# A helical minibinder against a peptidoglycan binding-like domain

A methionine on one of the target's helices sits at the middle of this site, with side chains from both binder helices gathered around it. A neighboring glutamine and an arginine-bearing loop surround it with polar groups. The target is a peptidoglycan binding-like domain-containing protein from Alphaproteobacteria, and the binder has 65 residues. All structures and effects on binding described here are inferred by computation, and none has been observed experimentally.

Target sequence: MPLRSQLFRDDARLQGCLVEDRWHVTPGSAGDYVHRIQVALMQLDGLRIDAGELAAKRYGTSTAAAVLQFKQNRDIVNRAYQTQADDIVGKMTIAALDEEMLEAERSRTITSETHICSFDQKSDFEV

Starting binder: STAEKIRLHADNVPYVAGAIVEIAENNEPGDPEAIEKIEVLAETIDALLEAIPWLTEKLIEELSQ

Predicted starting complex, target first:
Amino acid sequence: MPLRSQLFRDDARLQGCLVEDRWHVTPGSAGDYVHRIQVALMQLDGLRIDAGELAAKRYGTSTAAAVLQFKQNRDIVNRAYQTQADDIVGKMTIAALDEEMLEAERSRTITSETHICSFDQKSDFEV
Amino acid sequence: STAEKIRLHADNVPYVAGAIVEIAENNEPGDPEAIEKIEVLAETIDALLEAIPWLTEKLIEELSQ
């Protein structure tokens, strides 16, 4: 299933990451696709990423550490090849980021849409 | 925990804002690379601020169960 979150769905590079192992995202990468990953890591888990890496949209050591922490928090390990998480964004990691970002985006959209209506409709209020 | 995530997000905002100030103070006016970096960091702050109300609503829901 393709990436669905607003953060990721229009990024062709990350769509490739979801379906082909050769397109995993590794330290040394740079670009808008790295920035989208960095935003998700900070927004979902509050992980701190070096401001220089954020500004340059670069997957450096701080971004790599954040990726590792995200994967450890969710026990994302490809047992066919590994015994513990690494600092690479592959299929499992981008899928997990996308699923969680989609959920967060849906919650934000629902909250924004209901503010005006709930302000004027006390009769629908349930105690 | 959701409360810890709120704290982490709130702590990241002044960190990123401090980086914006540092770039502004250490670069020539009109430097297009410095401007681009500041725009990226401002976008990052917007994302952090967007998450805090969502996490707060989630925390309220958890405490109400």

Binder helix 1 runs along the target's D45, G46 and R48. Binder helix 2 crosses the target from A55 and K57, past the central M42 and Q43, to A104 and R108. Each mutant is made from the reference, meaning the best design so far, and is compared with it.

## The R48 loop and the R108 helix

E61R ranks about level with the reference, which is the starting design. Neither side chain makes steady contact with the target from this late position in helix 2, which probably explains why a charge reversal is tolerated. Binder E50 stops packing against target R108, at no evident cost.

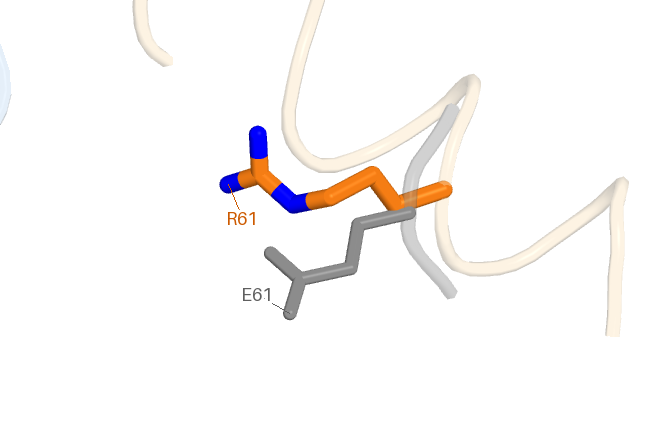
E61R, with no target residue near enough to draw; close-ups show the old side chain in gray, the new one in orange and target residues in blue. The close-ups each come from a single predicted structure, whose polar contacts are dashed; the discussion ignores those that don't recur across predictions.

A19V is disfavored by the calculation. The alanine in helix 1 only grazes target A51, whereas valine packs against it, as binder L41 now does too. These added contacts do not explain the result, although a β-branched residue generally suits a helix less well than alanine.

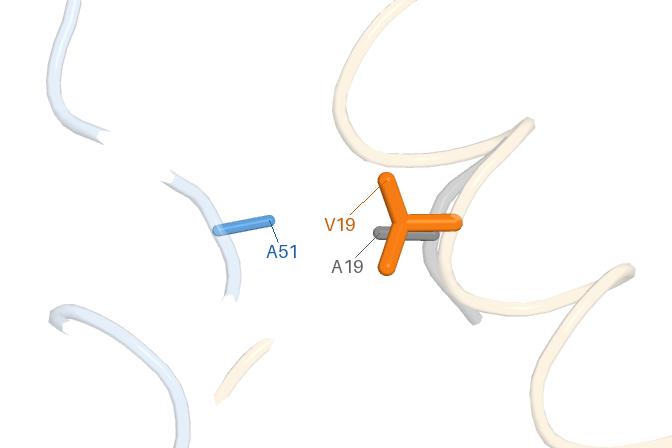
A19V beside target A51.

With W54V, predicted affinity is essentially unchanged. The tryptophan in helix 2 lies against target A104 and S107 and hydrogen bonds to S107. Valine gives up that bond and packs on target S107 and R108, while binder E43 gains a hydrogen bond to target H35. The large ring seems dispensable, or the new contacts make up for it.

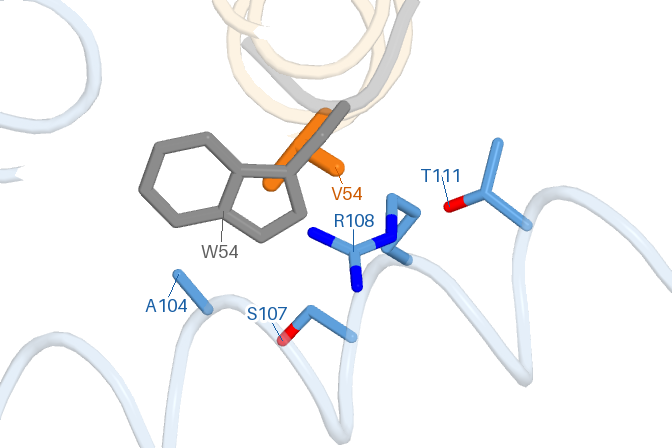
W54V with target A104, S107, R108 and T111.

Y15I is predicted to bind much more weakly. The tyrosine in helix 1 rests on target R48 and A51 and hydrogen bonds to the A51 backbone, but isoleucine keeps only the R48 packing. The hydrogen bonds to target R48 from the backbone of binder D11 and from binder N12 also disappear, along with the packing of binder V40 on target K57. A flat ring may help hold the arginine where its other partners can reach it.

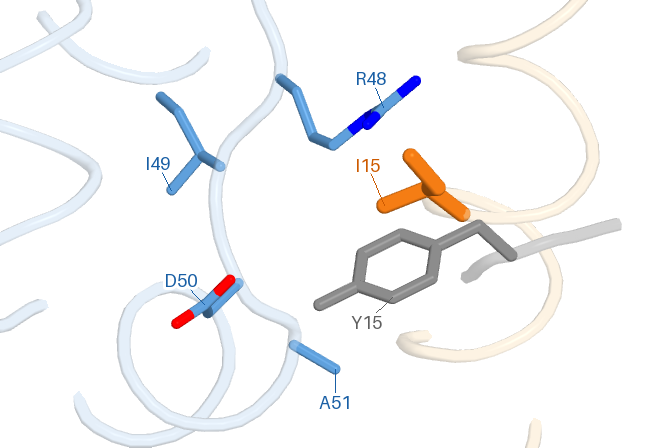
Y15I against target R48, I49, D50 and A51.

E50K is expected to reduce affinity. The glutamate in helix 2 packs against target R108 and forms a salt bridge with it, while lysine hardly reaches it. Losing the ion pair and bringing two positive charges near each other could both contribute.

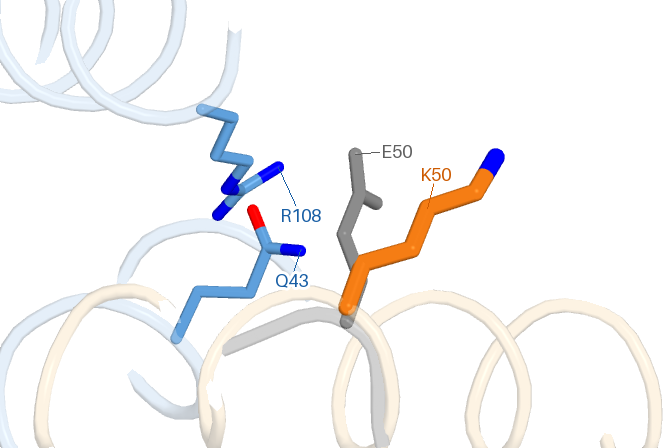
E50K with target Q43 and R108.

The triple mutant K5N, Y15W, L41D ranks far lower. It cannot be placed on the target with confidence, so its contacts are unknown. In the reference, binder K5 pairs with target D45, binder Y15 holds the loop, and binder L41 packs on target L54 and A55. A charge at that nonpolar patch could be costly, as could a larger ring at the loop, but the three changes cannot be separated.

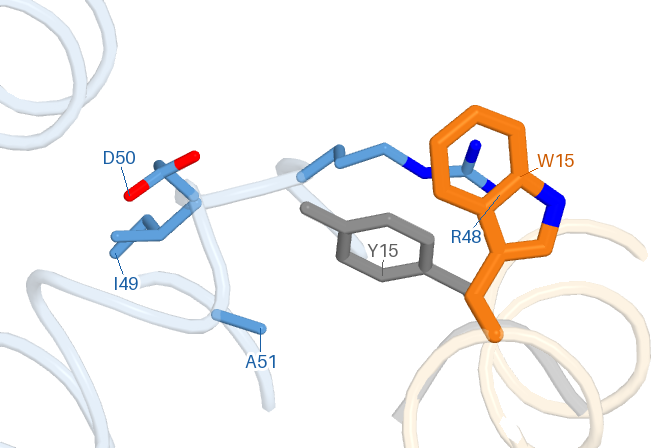
Y15W, with the mutant laid onto the reference pose, near target R48, I49, D50 and A51.

Y15F is expected to be a weaker binder. Phenylalanine still packs on target R48, but loses the hydrogen bond and the packing at target A51, against which binder L41 now settles. The penalty is smaller than with isoleucine, and the neighboring hydrogen bonds to target R48 survive. Together, these mutants suggest that the ring supports the arginine and the hydroxyl adds an anchor to the target backbone.

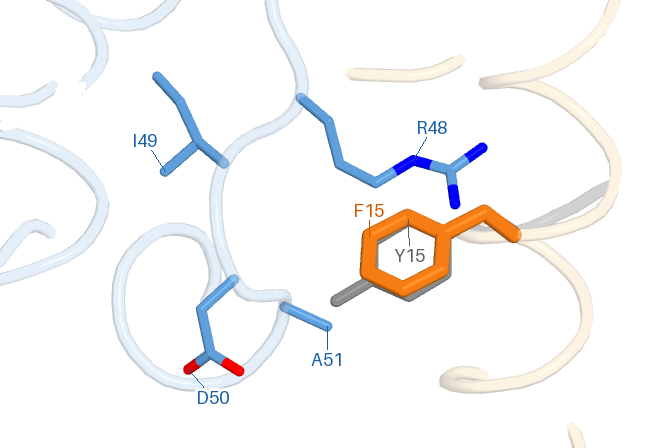
Y15F against target R48, I49, D50 and A51.

## The D45 edge and the face around Q43

The calculation favors K5L. Lysine, near the start of helix 1, forms a salt bridge with target D45 but also lies close to the positive target R74. Leucine simply packs against D45, and binder W54 gains packing on target R108. Relief from the like charge, together with leucine's good fit in a helix, may outweigh the lost ion pair. This mutant becomes the reference.

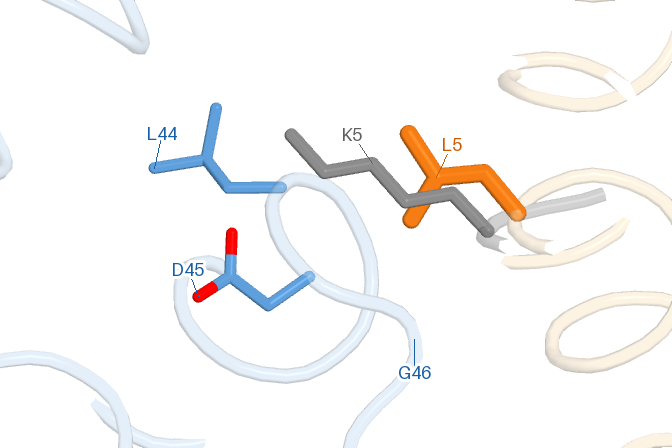
K5L beside target L44, D45 and G46.

Combining L5I, V40F and E43A is expected to reduce affinity sharply. Isoleucine packs on target D45 as leucine does, and alanine removes only a marginal contact with target H35. Phenylalanine keeps the valine's contact with target K57 but loses target A55. The binder shifts its pose, and its W54 comes off target R108. A ring too bulky for position 40 is a plausible cause, though no mutant tests it alone.

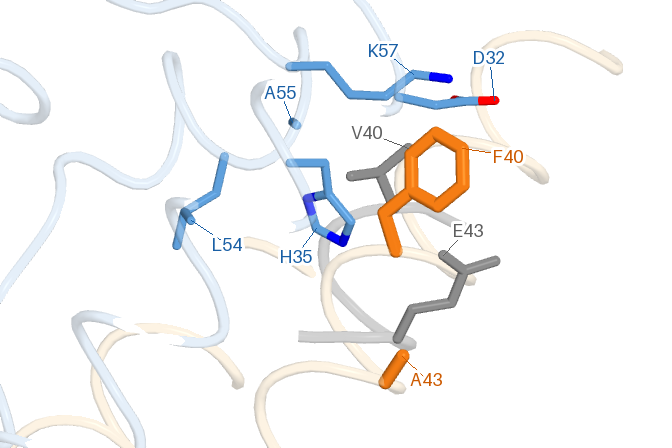
V40F and E43A with target D32, H35, L54, A55 and K57.

L55H is predicted to bind more tightly. The leucine in helix 2 has no steady partner on the target, whereas histidine hydrogen bonds to the backbone of target Q43. Satisfying a backbone group at the end of that target helix probably accounts for the gain, even though binder W54 loses its packing on target S107. The new reference carries K5L and L55H.

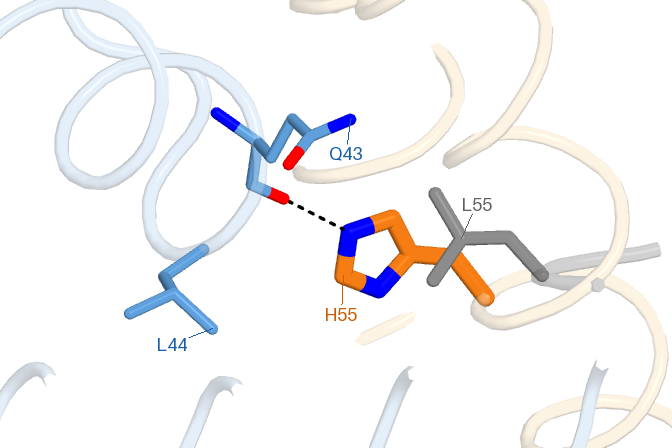
L55H next to target Q43 and L44.

## The M42–Q43 backbone and the rim of helix 2

H9N, W54R and E57P together leave the ranking about where it is. Histidine 9 packs on target Q43 and hydrogen bonds to the backbones of target M42 and Q43, and asparagine retains only the bond to M42. Arginine 54 keeps the tryptophan's packing on target A104, adds packing on target E105 and S107, and hydrogen bonds to target Q43 and, through its own backbone, S107. Proline 57 brushes target S107 and R108 in place of T111. Elsewhere, binder N12 gains a bond to the backbone of target L47, and binder A47 stops packing on target Q43. Gains and losses may cancel, and none of these changes is kept.

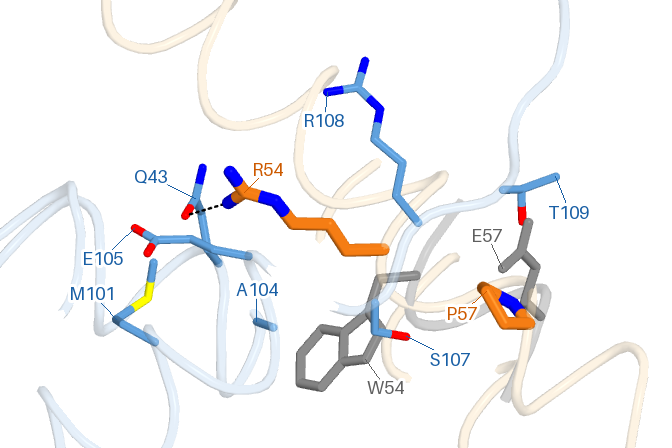
W54R and E57P with target Q43, M101, A104, E105, S107, R108 and T109.

E57D alone makes no appreciable difference to predicted binding. Both acids only skim target T111, so shortening the side chain preserves the charge and costs little contact.

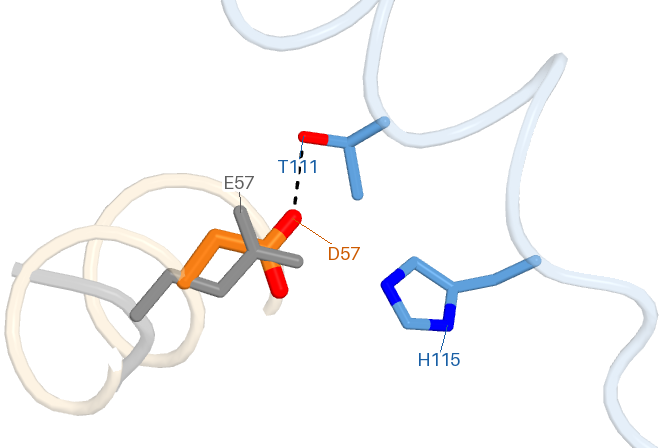
E57D near target T111 and H115.

H9F ranks lower than the reference. Phenylalanine packs on target M42, Q43 and G46, but cannot replace the histidine's hydrogen bonds to the target backbone. Binder N12 and L48 also lose their packing on target M42. The ring probably covers polar groups without satisfying them, and may crowd its neighbors away from the methionine.

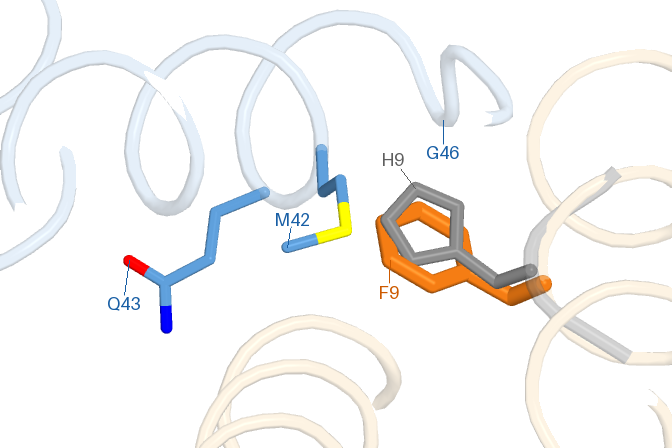
H9F against target M42, Q43 and G46.

The calculation is indifferent to D46S. Neither aspartate nor serine at this helix 2 position has a lasting contact with the target, consistent with the lack of effect.

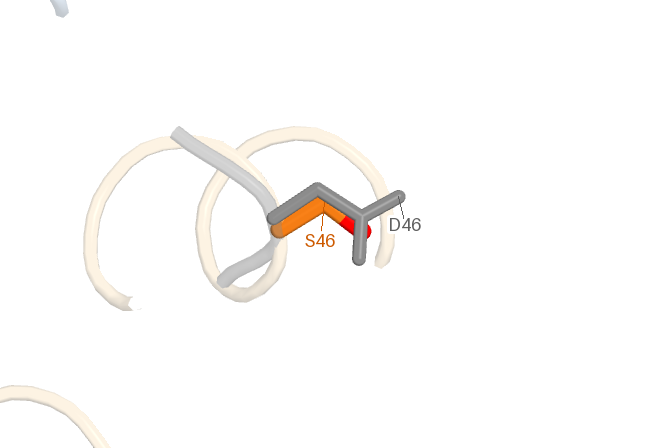
D46S, with no target residue near enough to draw.

The combination of H9N, P53G and E57D is expected to enhance affinity. Asparagine gives up the histidine's packing on target Q43 but here keeps the bonds to both the M42 and Q43 backbones. Binder N12 again gains a bond to the backbone of target L47. Position 53 has no steady target contact as proline or glycine, and aspartate 57 only brushes target R108 instead of T111.

Since E57D is neutral alone, the benefit more likely involves the compact amide at position 9, the removal of a proline from helix 2, or both. Neither is tested separately. All three changes pass into the new reference.

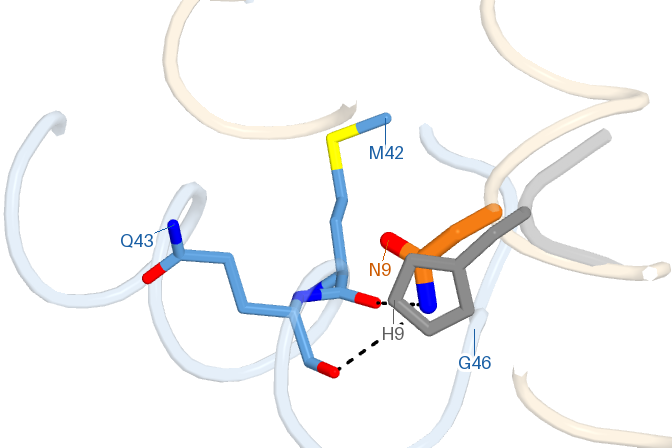
H9N against target M42, Q43 and G46.

## The packing face of helix 2 and its flanks

A mutant carrying L5K, E43Q and A51L is strongly disfavored. Lysine 5 loses the leucine's packing on target D45 without restoring the original salt bridge, and glutamine 43 loses a faint contact with target H35. Leucine 51 packs on target Q43 as alanine does, but binder A47 and W54 no longer do, and binder N9 loses its bond to the target M42 backbone. The larger residue may wedge helix 2 away from the target. However, L5K reverses an earlier favorable change, so the loss cannot be assigned to A51L alone.

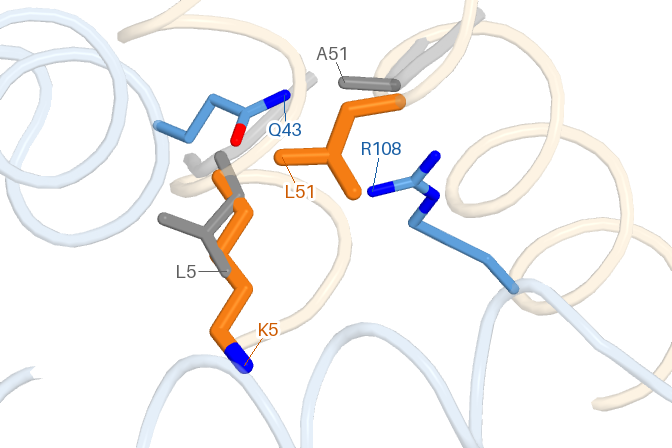
A51L and L5K, with the old binder laid onto the new pose and target Q43 and R108 drawn.

For D57P, the prediction is weaker binding. Aspartate grazes target R108 and proline grazes target T111, so the contacts explain little. Proline may disturb helix 2, but it appears at this position in an earlier triple mutant with no net penalty, so any cost may depend on the surrounding residues or be offset by them.

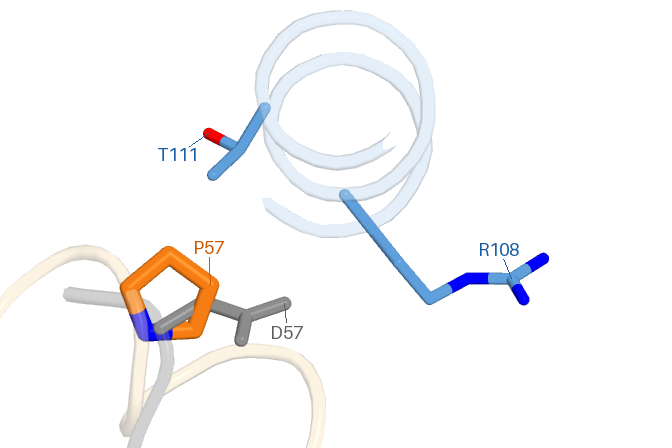
D57P near target R108 and T111.

A19K ranks alongside the reference. Lysine packs on target A51, which alanine scarcely touches, while binder N12 loses its bond to the backbone of target G46. Valine makes the same packing contact and is disfavored, so filling this space offers no evident gain. Lysine may be better tolerated because it is flexible and unbranched.

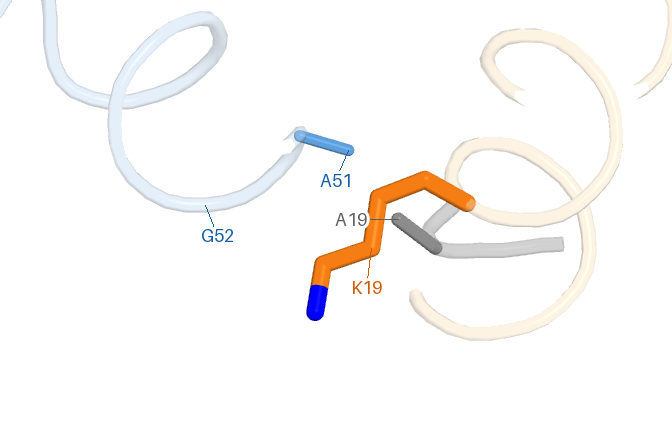
A19K beside target A51 and G52.

With L41V, L48R and E50D, the design is expected to be a weaker binder. Valine 41 keeps the leucine's contact with target A55 but loses target L54. The binder's new arginine 48 packs on target M42, as leucine does, and adds a hydrogen bond to the backbone of target L47. Aspartate 50 forms a salt bridge with target R108, whereas the glutamate in this reference only brushes target Q43.

Binder N12 also gains packing on target R48, and binder T44 on target L54. Against this, binder N9 loses its bonds to the target M42 and Q43 backbones, and the binder D11 backbone loses its bond to target R48. The new contacts apparently fail to compensate for the disrupted helix 1 network, though no single change can be blamed.

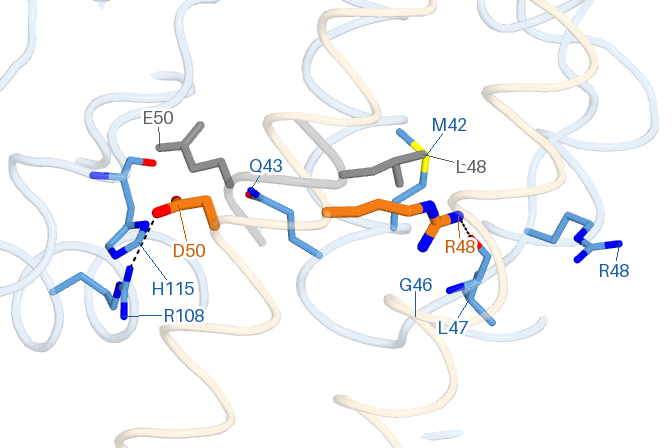
L48R and E50D with target M42, Q43, G46, L47, R48, R108 and H115.

## The interface as a whole

The best design is the reference carrying K5L, H9N, P53G, L55H and E57D. It ranks far higher than the starting design, and its interface is predicted with confidence.

Final binder: STAELIRLNADNVPYVAGAIVEIAENNEPGDPEAIEKIEVLAETIDALLEAIGWHTDKLIEELSQ

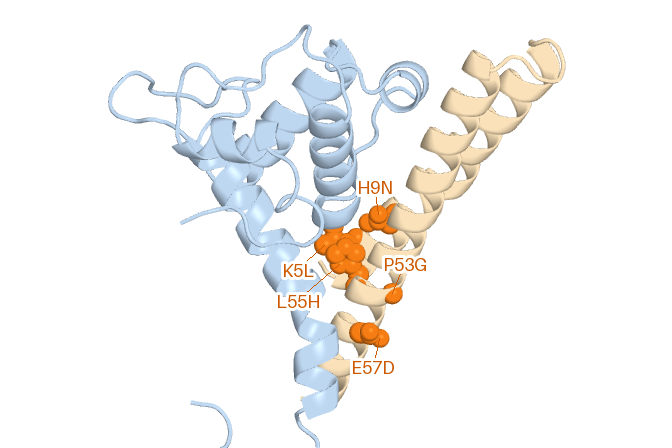
The final complex, with the target in pale blue, the binder in pale orange and side chains that differ from the start as orange spheres.

The predictions favor a binder that hydrogen bonds to the target's exposed backbone from M42 to A51. Binder N9 reaches target M42 and Q43, binder H55 reaches target Q43, and binder N12 reaches target G46 and L47 as well as the R48 side chain. Position 9 appears to need a hydrogen-bonding side chain, and position 55 gains from one. Position 15 prefers tyrosine, with its ring on target R48 and its hydroxyl toward the target A51 backbone. At position 5, leucine is favored over lysine despite the nearby target D45.

The packing comes from small and medium side chains: binder V40 and L41 around target A55, binder T44 and L48 on target M42, and binder A47 and A51 against target Q43. Added bulk or charge on this face fares poorly, although that evidence comes from combined changes. Binder positions 46, 54 and 61 tolerate the substitutions tried. The predictions argue against replacing Y15, against phenylalanine at position 9, valine at 19 or lysine at 50, and, in the final design, against proline at 57.